Client: The target is a bacterial YbaK/aminoacyl-tRNA synthetase-associated domain-containing protein: MDEPKIQEGETEVTKKAIELLTSKGIEFEKLIHEPVTTSSEASGARGSSLSQGAKAIIVKANDKFYHLIISAAVPLDNNKLRKVLGARRVRFATKEELFELTGCLPGAVPPFGNLFGLPVYMDNALLSEEIVYFNCGSHTISLRMKRTDLIDVTNAQIADFHRTE

The starting binder is: MLEKLKKEIEKFDNEELKKKLYKAVEDYEITKDKDLLISQIYFVFEEFAKYEGEASIFFDIIDED

Consultant: Nothing here is measured; every structure and binding effect is a model's prediction.

Client: The first round is D13W+Y51L, in a loop and helix 4, neither with reliable contacts. Does it impair binding?

Consultant: Yes, predicted binding is impaired. Neither version docks convincingly, so contacts cannot say why.

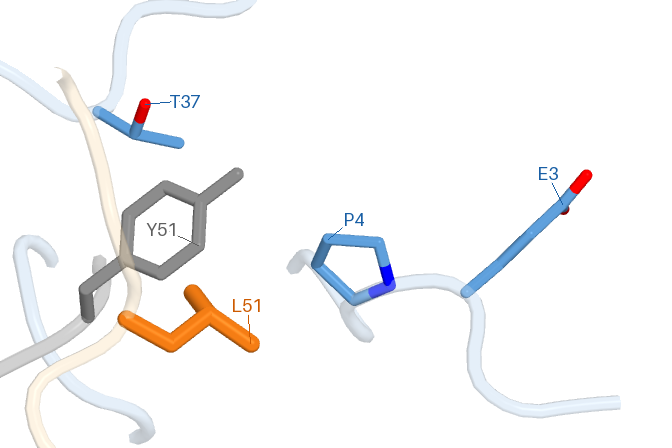
Y51L near target Glu3, Pro4 and Thr37, with old side chains gray, new ones orange and target residues blue. Throughout, dashed lines are the polar contacts of just the one model drawn; the text counts only contacts that most of the models share.

Client: K50D+E52K reverses charges in helix 4, again without known partners. Your verdict?

Consultant: Unfavourable; predicted binding goes down. The binder's placement remains uncertain.

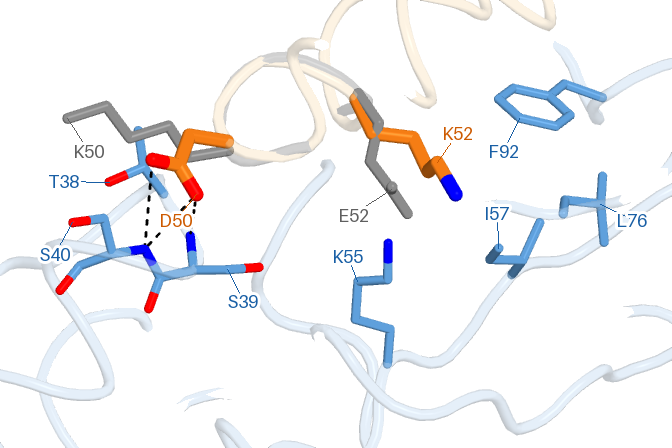
K50D+E52K near target Lys55, Ile57 and Phe92, with the old binder laid onto the new pose.

Client: What would you expect from D13H+A55T+S56W, at loop and helix 4 sites with no established contacts?

Consultant: Expect weaker binding, likely. No dependable interface emerges to explain it, and the starting design stays.

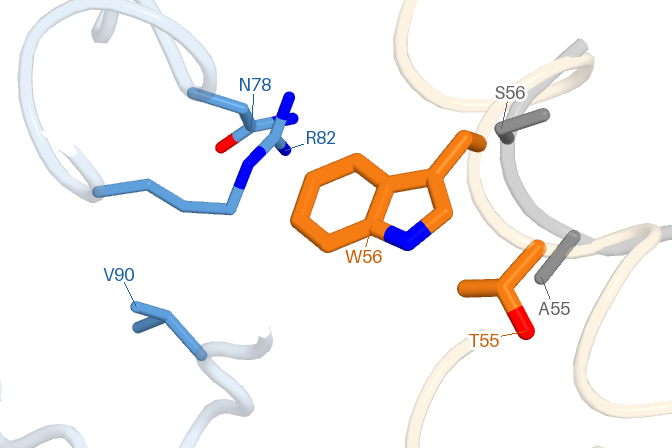
S56W+A55T near target Asn78, Arg82 and Val90, with the old binder laid onto the new pose.

Client: K50L+E52M+D63W replaces charged helix 4 residues that have no defined partners. Is it stronger than the starting design?

Consultant: Yes, predicted to be far stronger, and it becomes the best design so far. Leu50 lies against target Pro4, Ile6 and His139, Met52 against target Ile57 and Phe92, and Trp63 along target Arg89, Val90 and Arg91. Nonpolar side chains probably cover these patches more easily than charges, which resist leaving water, though the replacements share the credit.

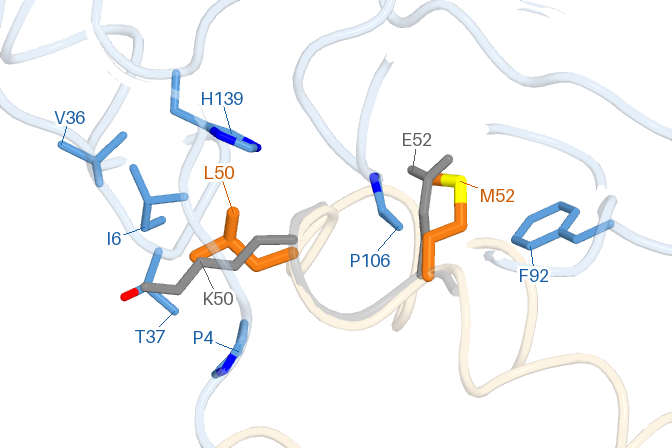
K50L+E52M near target Pro4, Ile6, Phe92 and His139.

Client: Next is D13P+Y42F+Y51F. Asp13 grazes the target's N-terminus and Tyr51 touches target Pro4. Tyr42, in helix 3, meets target Leu76, Asn78, Leu81 and Phe92, hydrogen-bonding to Asn78 and the Val90 backbone. Is binding impaired?

Consultant: Yes, in the prediction. Pro13 meets target Met1 and Glu3, and Phe51 keeps its contact. Phe42 still packs but lacks those hydrogen bonds, while binder Asp35 loses its bonds to target Asn78 and Arg82. That loosening may contribute.

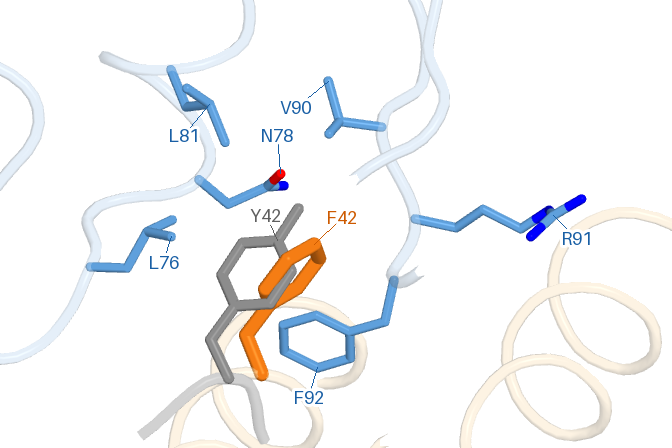
Y42F near target Leu76, Asn78, Val90 and Phe92.

Client: Y42M+E46Q changes that tyrosine and Glu46, also in helix 3, which touches target Ile57, Pro75 and Leu76 and hydrogen-bonds to target Ser39, Lys55 and the Leu76 backbone. Your verdict?

Consultant: Favourable; predicted binding goes up, and this is now the best design so far. Met42 fits against target Leu76, Asn78 and Phe92, so the tyrosine's hydrogen bonds appear dispensable. Gln46 keeps the glutamate's hydrogen bonds and adds one to the target's Val74 backbone. An amide can donate as well as accept, which may suit this site, but neither replacement is isolated.

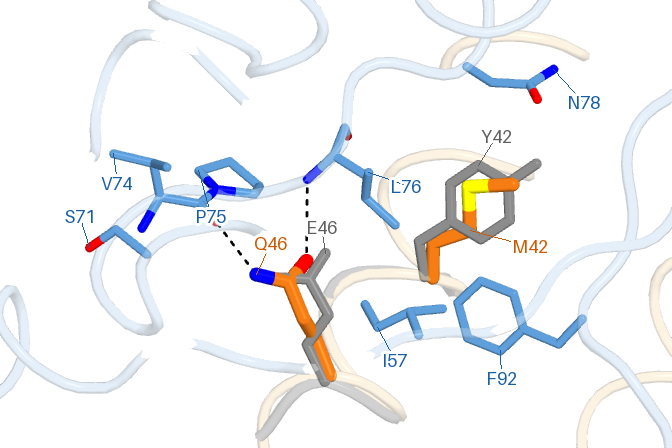
E46Q+Y42M near target Ile57, Val74, Leu76 and Phe92.

Client: What would you expect from N14V+E54L? Loop residue Asn14 brushes target Thr37; Glu54, in helix 4, touches target Met1 and forms a salt bridge with Lys95.

Consultant: Expect much weaker binding. The model no longer places the binder reliably, so the cause could be either replacement, through the interface or the fold.

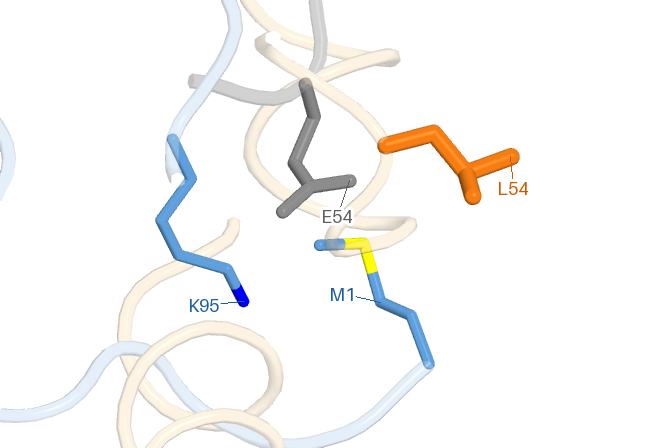
E54L near target Met1 and Lys95, with the variant laid onto the earlier pose.

Client: Q40D+E54Y+F58L changes that glutamate plus Gln40 and Phe58, which lack steady target contacts. Is it stronger than the best design so far?

Consultant: No, predicted weaker. Asp40 pairs with target Arg163, Tyr54 hydrogen-bonds to target Lys95, and Leu58 stays uninvolved. These contacts leave the decline unexplained.

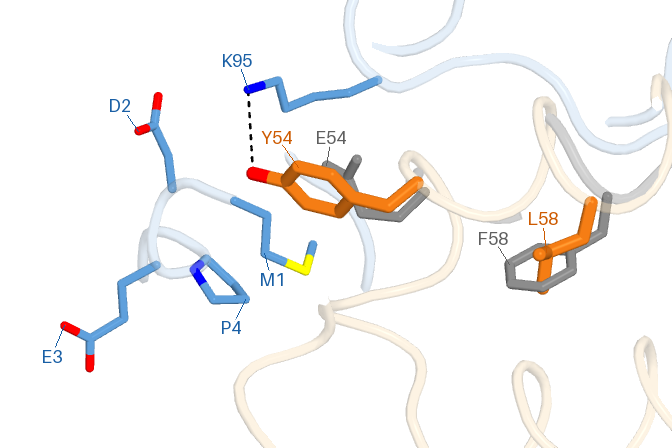
E54Y+F58L near target Met1, Asp2 and Lys95.

Client: Consider S39D+E54Y+A55S. Besides Glu54, it changes binder Ser39, bonded to the target's Asn78 backbone, and Ala55, resting on target Phe92. Does it impair binding?

Consultant: No; predicted binding is left about intact, and the best design so far stands. Asp39 keeps the backbone bond and pairs with target Arg163, but sits near negative Asp77. Tyr54 contacts target Met1, Asp2 and Lys95, while Ser55 only skims target Phe92. Gains and losses may cancel.

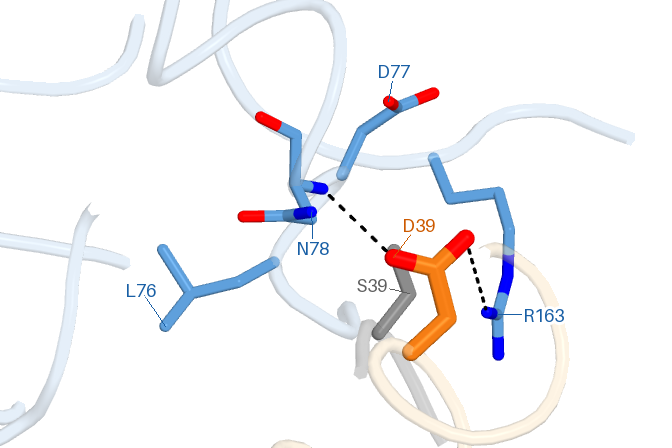
S39D near target Asp77, Asn78 and Arg163.

Client: Your verdict on L36R+G53F+E54M? Alongside Glu54, it replaces Leu36, which grazes target Arg163, and Gly53, lightly touching target Ala93 through Lys95 and Pro106.

Consultant: Very unfavourable; predicted binding drops sharply. Arg36 pairs with target Glu165 but approaches positive Arg163, and Met54 retains only target Met1. Phe53 presses on target Thr94 and Lys95, while binder Phe45 and Phe59 leave target Phe92. A ring replacing glycine may prop the binder away.

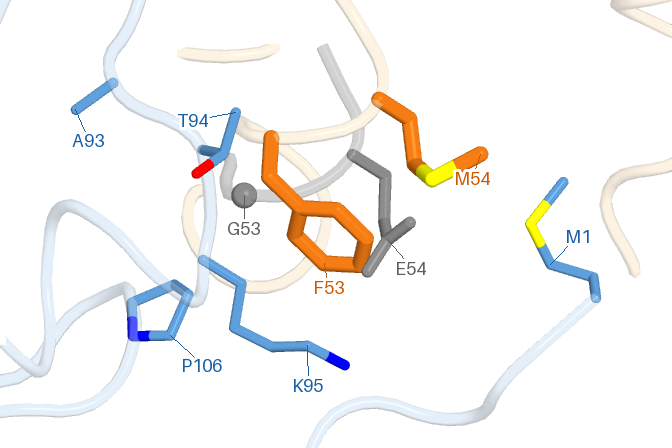
G53F+E54M near target Met1, Thr94, Lys95 and Pro106.

Client: What would you expect from F45W+A55D+F59L? All the old residues touch target Phe92, and Phe59 also meets target Arg91.

Consultant: Expect far weaker binding. Trp45 stays on target Phe92, but Leu59 loses it. Asp55 bonds to that residue's backbone yet brings charge into a nonpolar cluster, plausibly a costly trade.

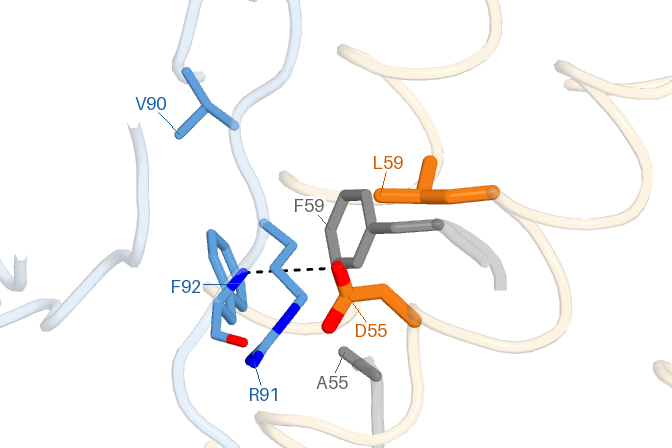
F59L+A55D near target Val90, Arg91 and Phe92.

Client: S39N+A55L enlarges the binder residues facing the target's Asn78 backbone and Phe92. Is it stronger than the best design so far?

Consultant: No, predicted much weaker. Both keep their partners, but binder Asp35 loses target Asn78, Asn79 and Arg82. The added bulk may shift helix 3.

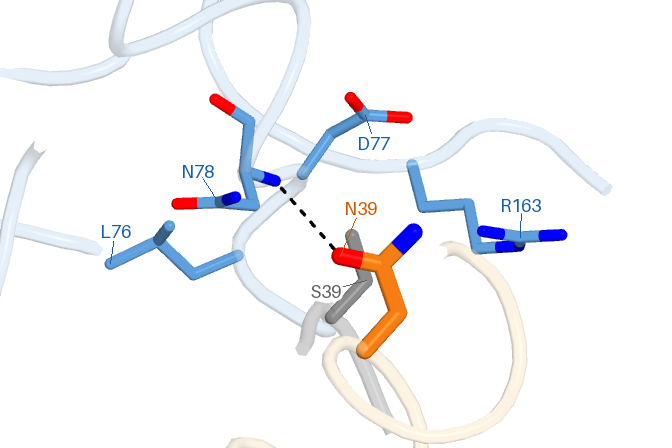
S39N near target Asp77, Asn78 and Arg163.

Client: Now F12Y+D35L+Y51F. Phe12 touches target Met1, and Tyr51 touches target Met1 and Pro4. Asp35, in helix 3, contacts target Asn79, hydrogen-bonds to Asn78 and forms a salt bridge with Arg82. Is binding impaired?

Consultant: Yes, severely, by the prediction. Tyr12 and Phe51 loosen their hold on target Met1, and Leu35 only brushes target Asn79 and Arg82. Leucine cannot supply aspartate's polar bonds, a likely part of the loss.

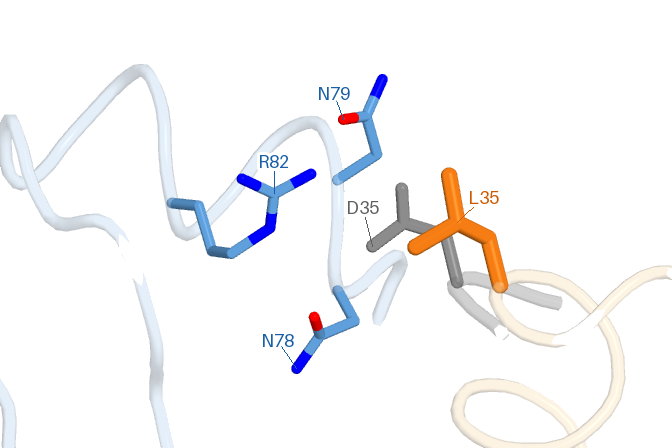
D35L near target Asn78, Asn79 and Arg82.

Client: E54Y+S56A changes the partner of target Lys95 and a serine that skims target Phe92 and Thr94. Your verdict?

Consultant: Neutral; predicted binding is essentially flat, so it is not kept. Tyr54 touches target Met1 and bonds to the Asp2 backbone, while Ala56 remains peripheral. The salt bridge seems replaceable, which points to Q40D or F58L for the earlier decline with E54Y.

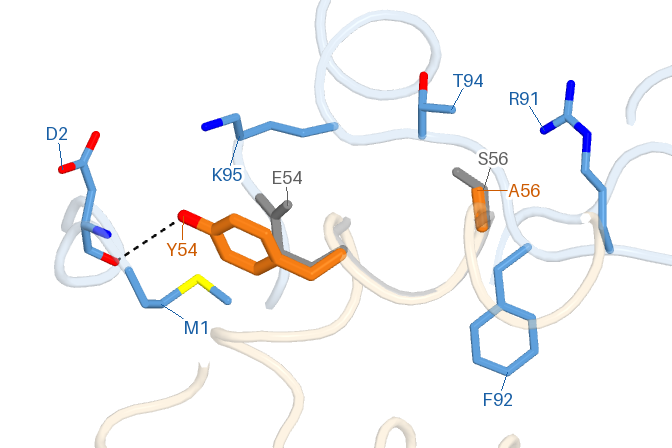
E54Y+S56A near target Met1, Asp2, Phe92 and Lys95.

Client: What would you expect from D35K+F45V+Q46Y? In helix 3, Asp35 pairs with target Arg82, Phe45 touches target Phe92, and Gln46 bonds to the target's Val74 and Leu76 backbone.

Consultant: Expect far weaker binding, with no trustworthy docking. Lysine could repel target Arg82, valine offers less surface, and tyrosine may not fit the glutamine's site; their effects cannot be separated.

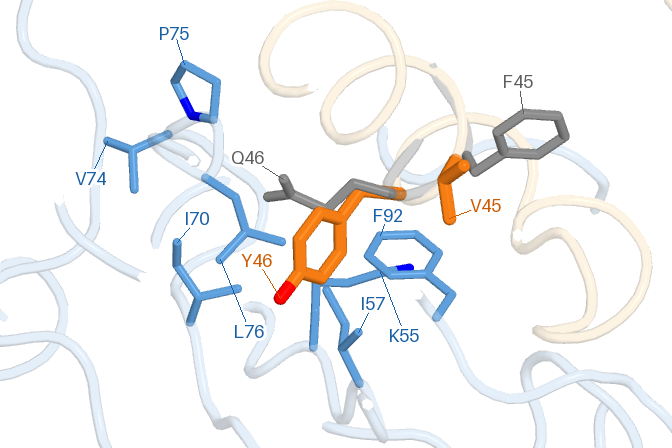
Q46Y+F45V near target Ile57, Val74, Leu76 and Phe92, with the variant laid onto the earlier pose.

Client: D35P+F48R+M52E changes Asp35 again, loop residue Phe48 on target Thr37 and Thr38, and Met52 on target Ile57 and Phe92. Is it stronger than the best design so far?

Consultant: No, predicted far weaker. Pro35 loses the polar bonds, Arg48 loses target Thr37, and Glu52 loses target Ile57. Restoring charge beside that nonpolar patch probably adds to the damage.

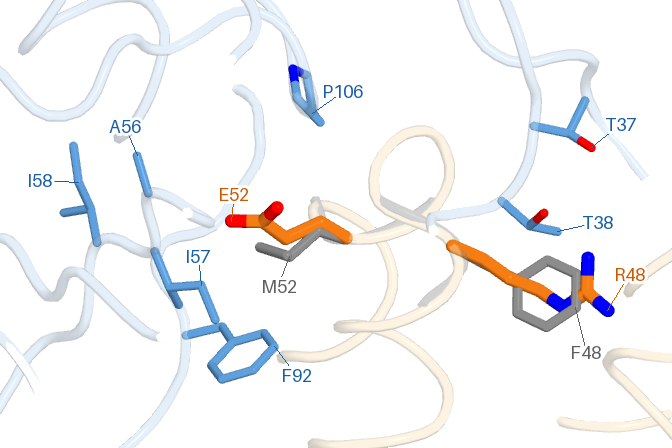
M52E+F48R near target Thr37, Thr38, Ile57 and Phe92.

Client: L36M+E54D alters the light contact with target Arg163 and shortens the partner of target Lys95. Does it impair binding?

Consultant: No; predicted binding is roughly unchanged, and the best design so far stays. Met36 settles against target Arg163, while Asp54 keeps target Met1 without the salt bridge, again suggesting that bridge is optional.

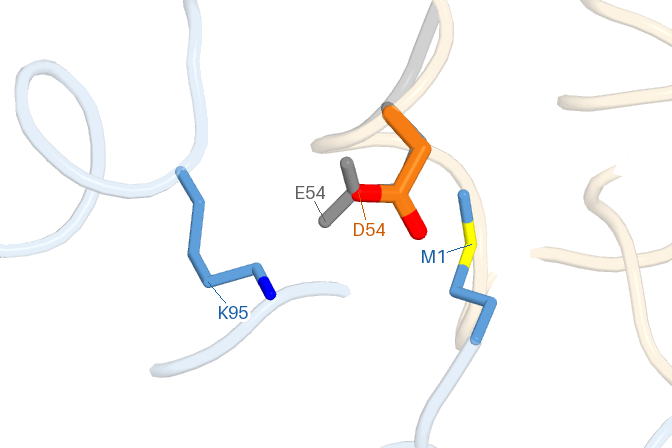
E54D near target Met1 and Lys95.

Client: Your verdict on I38M+E47S+F59L? Ile38 touches target Asn78, Glu47 shares a backbone hydrogen bond with target Ser39, and Phe59 covers target Arg91 and Phe92.

Consultant: Unfavourable; predicted binding goes down. Met38 and Ser47 keep their partners, though binder Gln46 loses its bond to target Ser39. Leu59 again misses target Phe92, so the aromatic ring may matter.

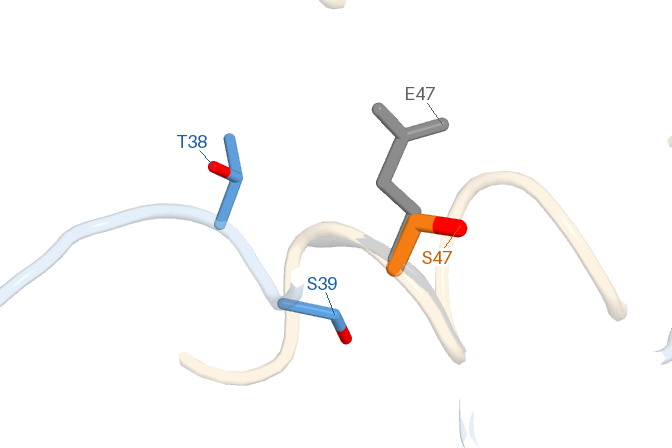
E47S near target Thr38 and Ser39.

Client: Which design is best overall?

Consultant: The one carrying K50L+E52M+D63W and Y42M+E46Q, predicted to bind far better than the start, with a confidently modelled interface: MLEKLKKEIEKFDNEELKKKLYKAVEDYEITKDKDLLISQIMFVFQEFALYMGEASIFFDIIWED

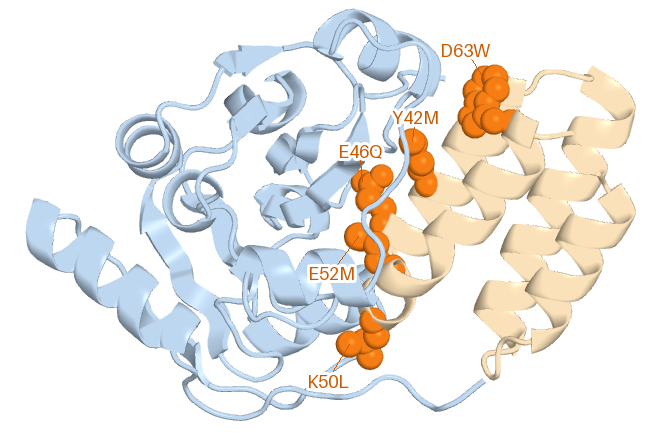
The final complex, with the target pale blue, the binder pale orange and side chains differing from the start as orange spheres.

Client: What does this target want from a binder?

Consultant: The predictions favor a nonpolar cluster around target Phe92, supplied by binder Met42, Phe45, Met52, a small Ala55 and aromatic Phe59. Around it, they favor binder Leu50 against target Pro4, Ile6 and His139, Phe48 on target Thr37 and Thr38, and Trp63 on target Arg89. The favored polar anchors are binder Gln46, bonding to the target's Val74 and Leu76 backbone, and Asp35, engaging target Asn78 and Arg82. Binder position 54 tolerates tyrosine or aspartate.

They argue against charge at binder positions 52 and 55, bulk at 53 and 55, leucine at 59, and losing Asp35. Because every replacement comes with others, each single-position preference remains an inference.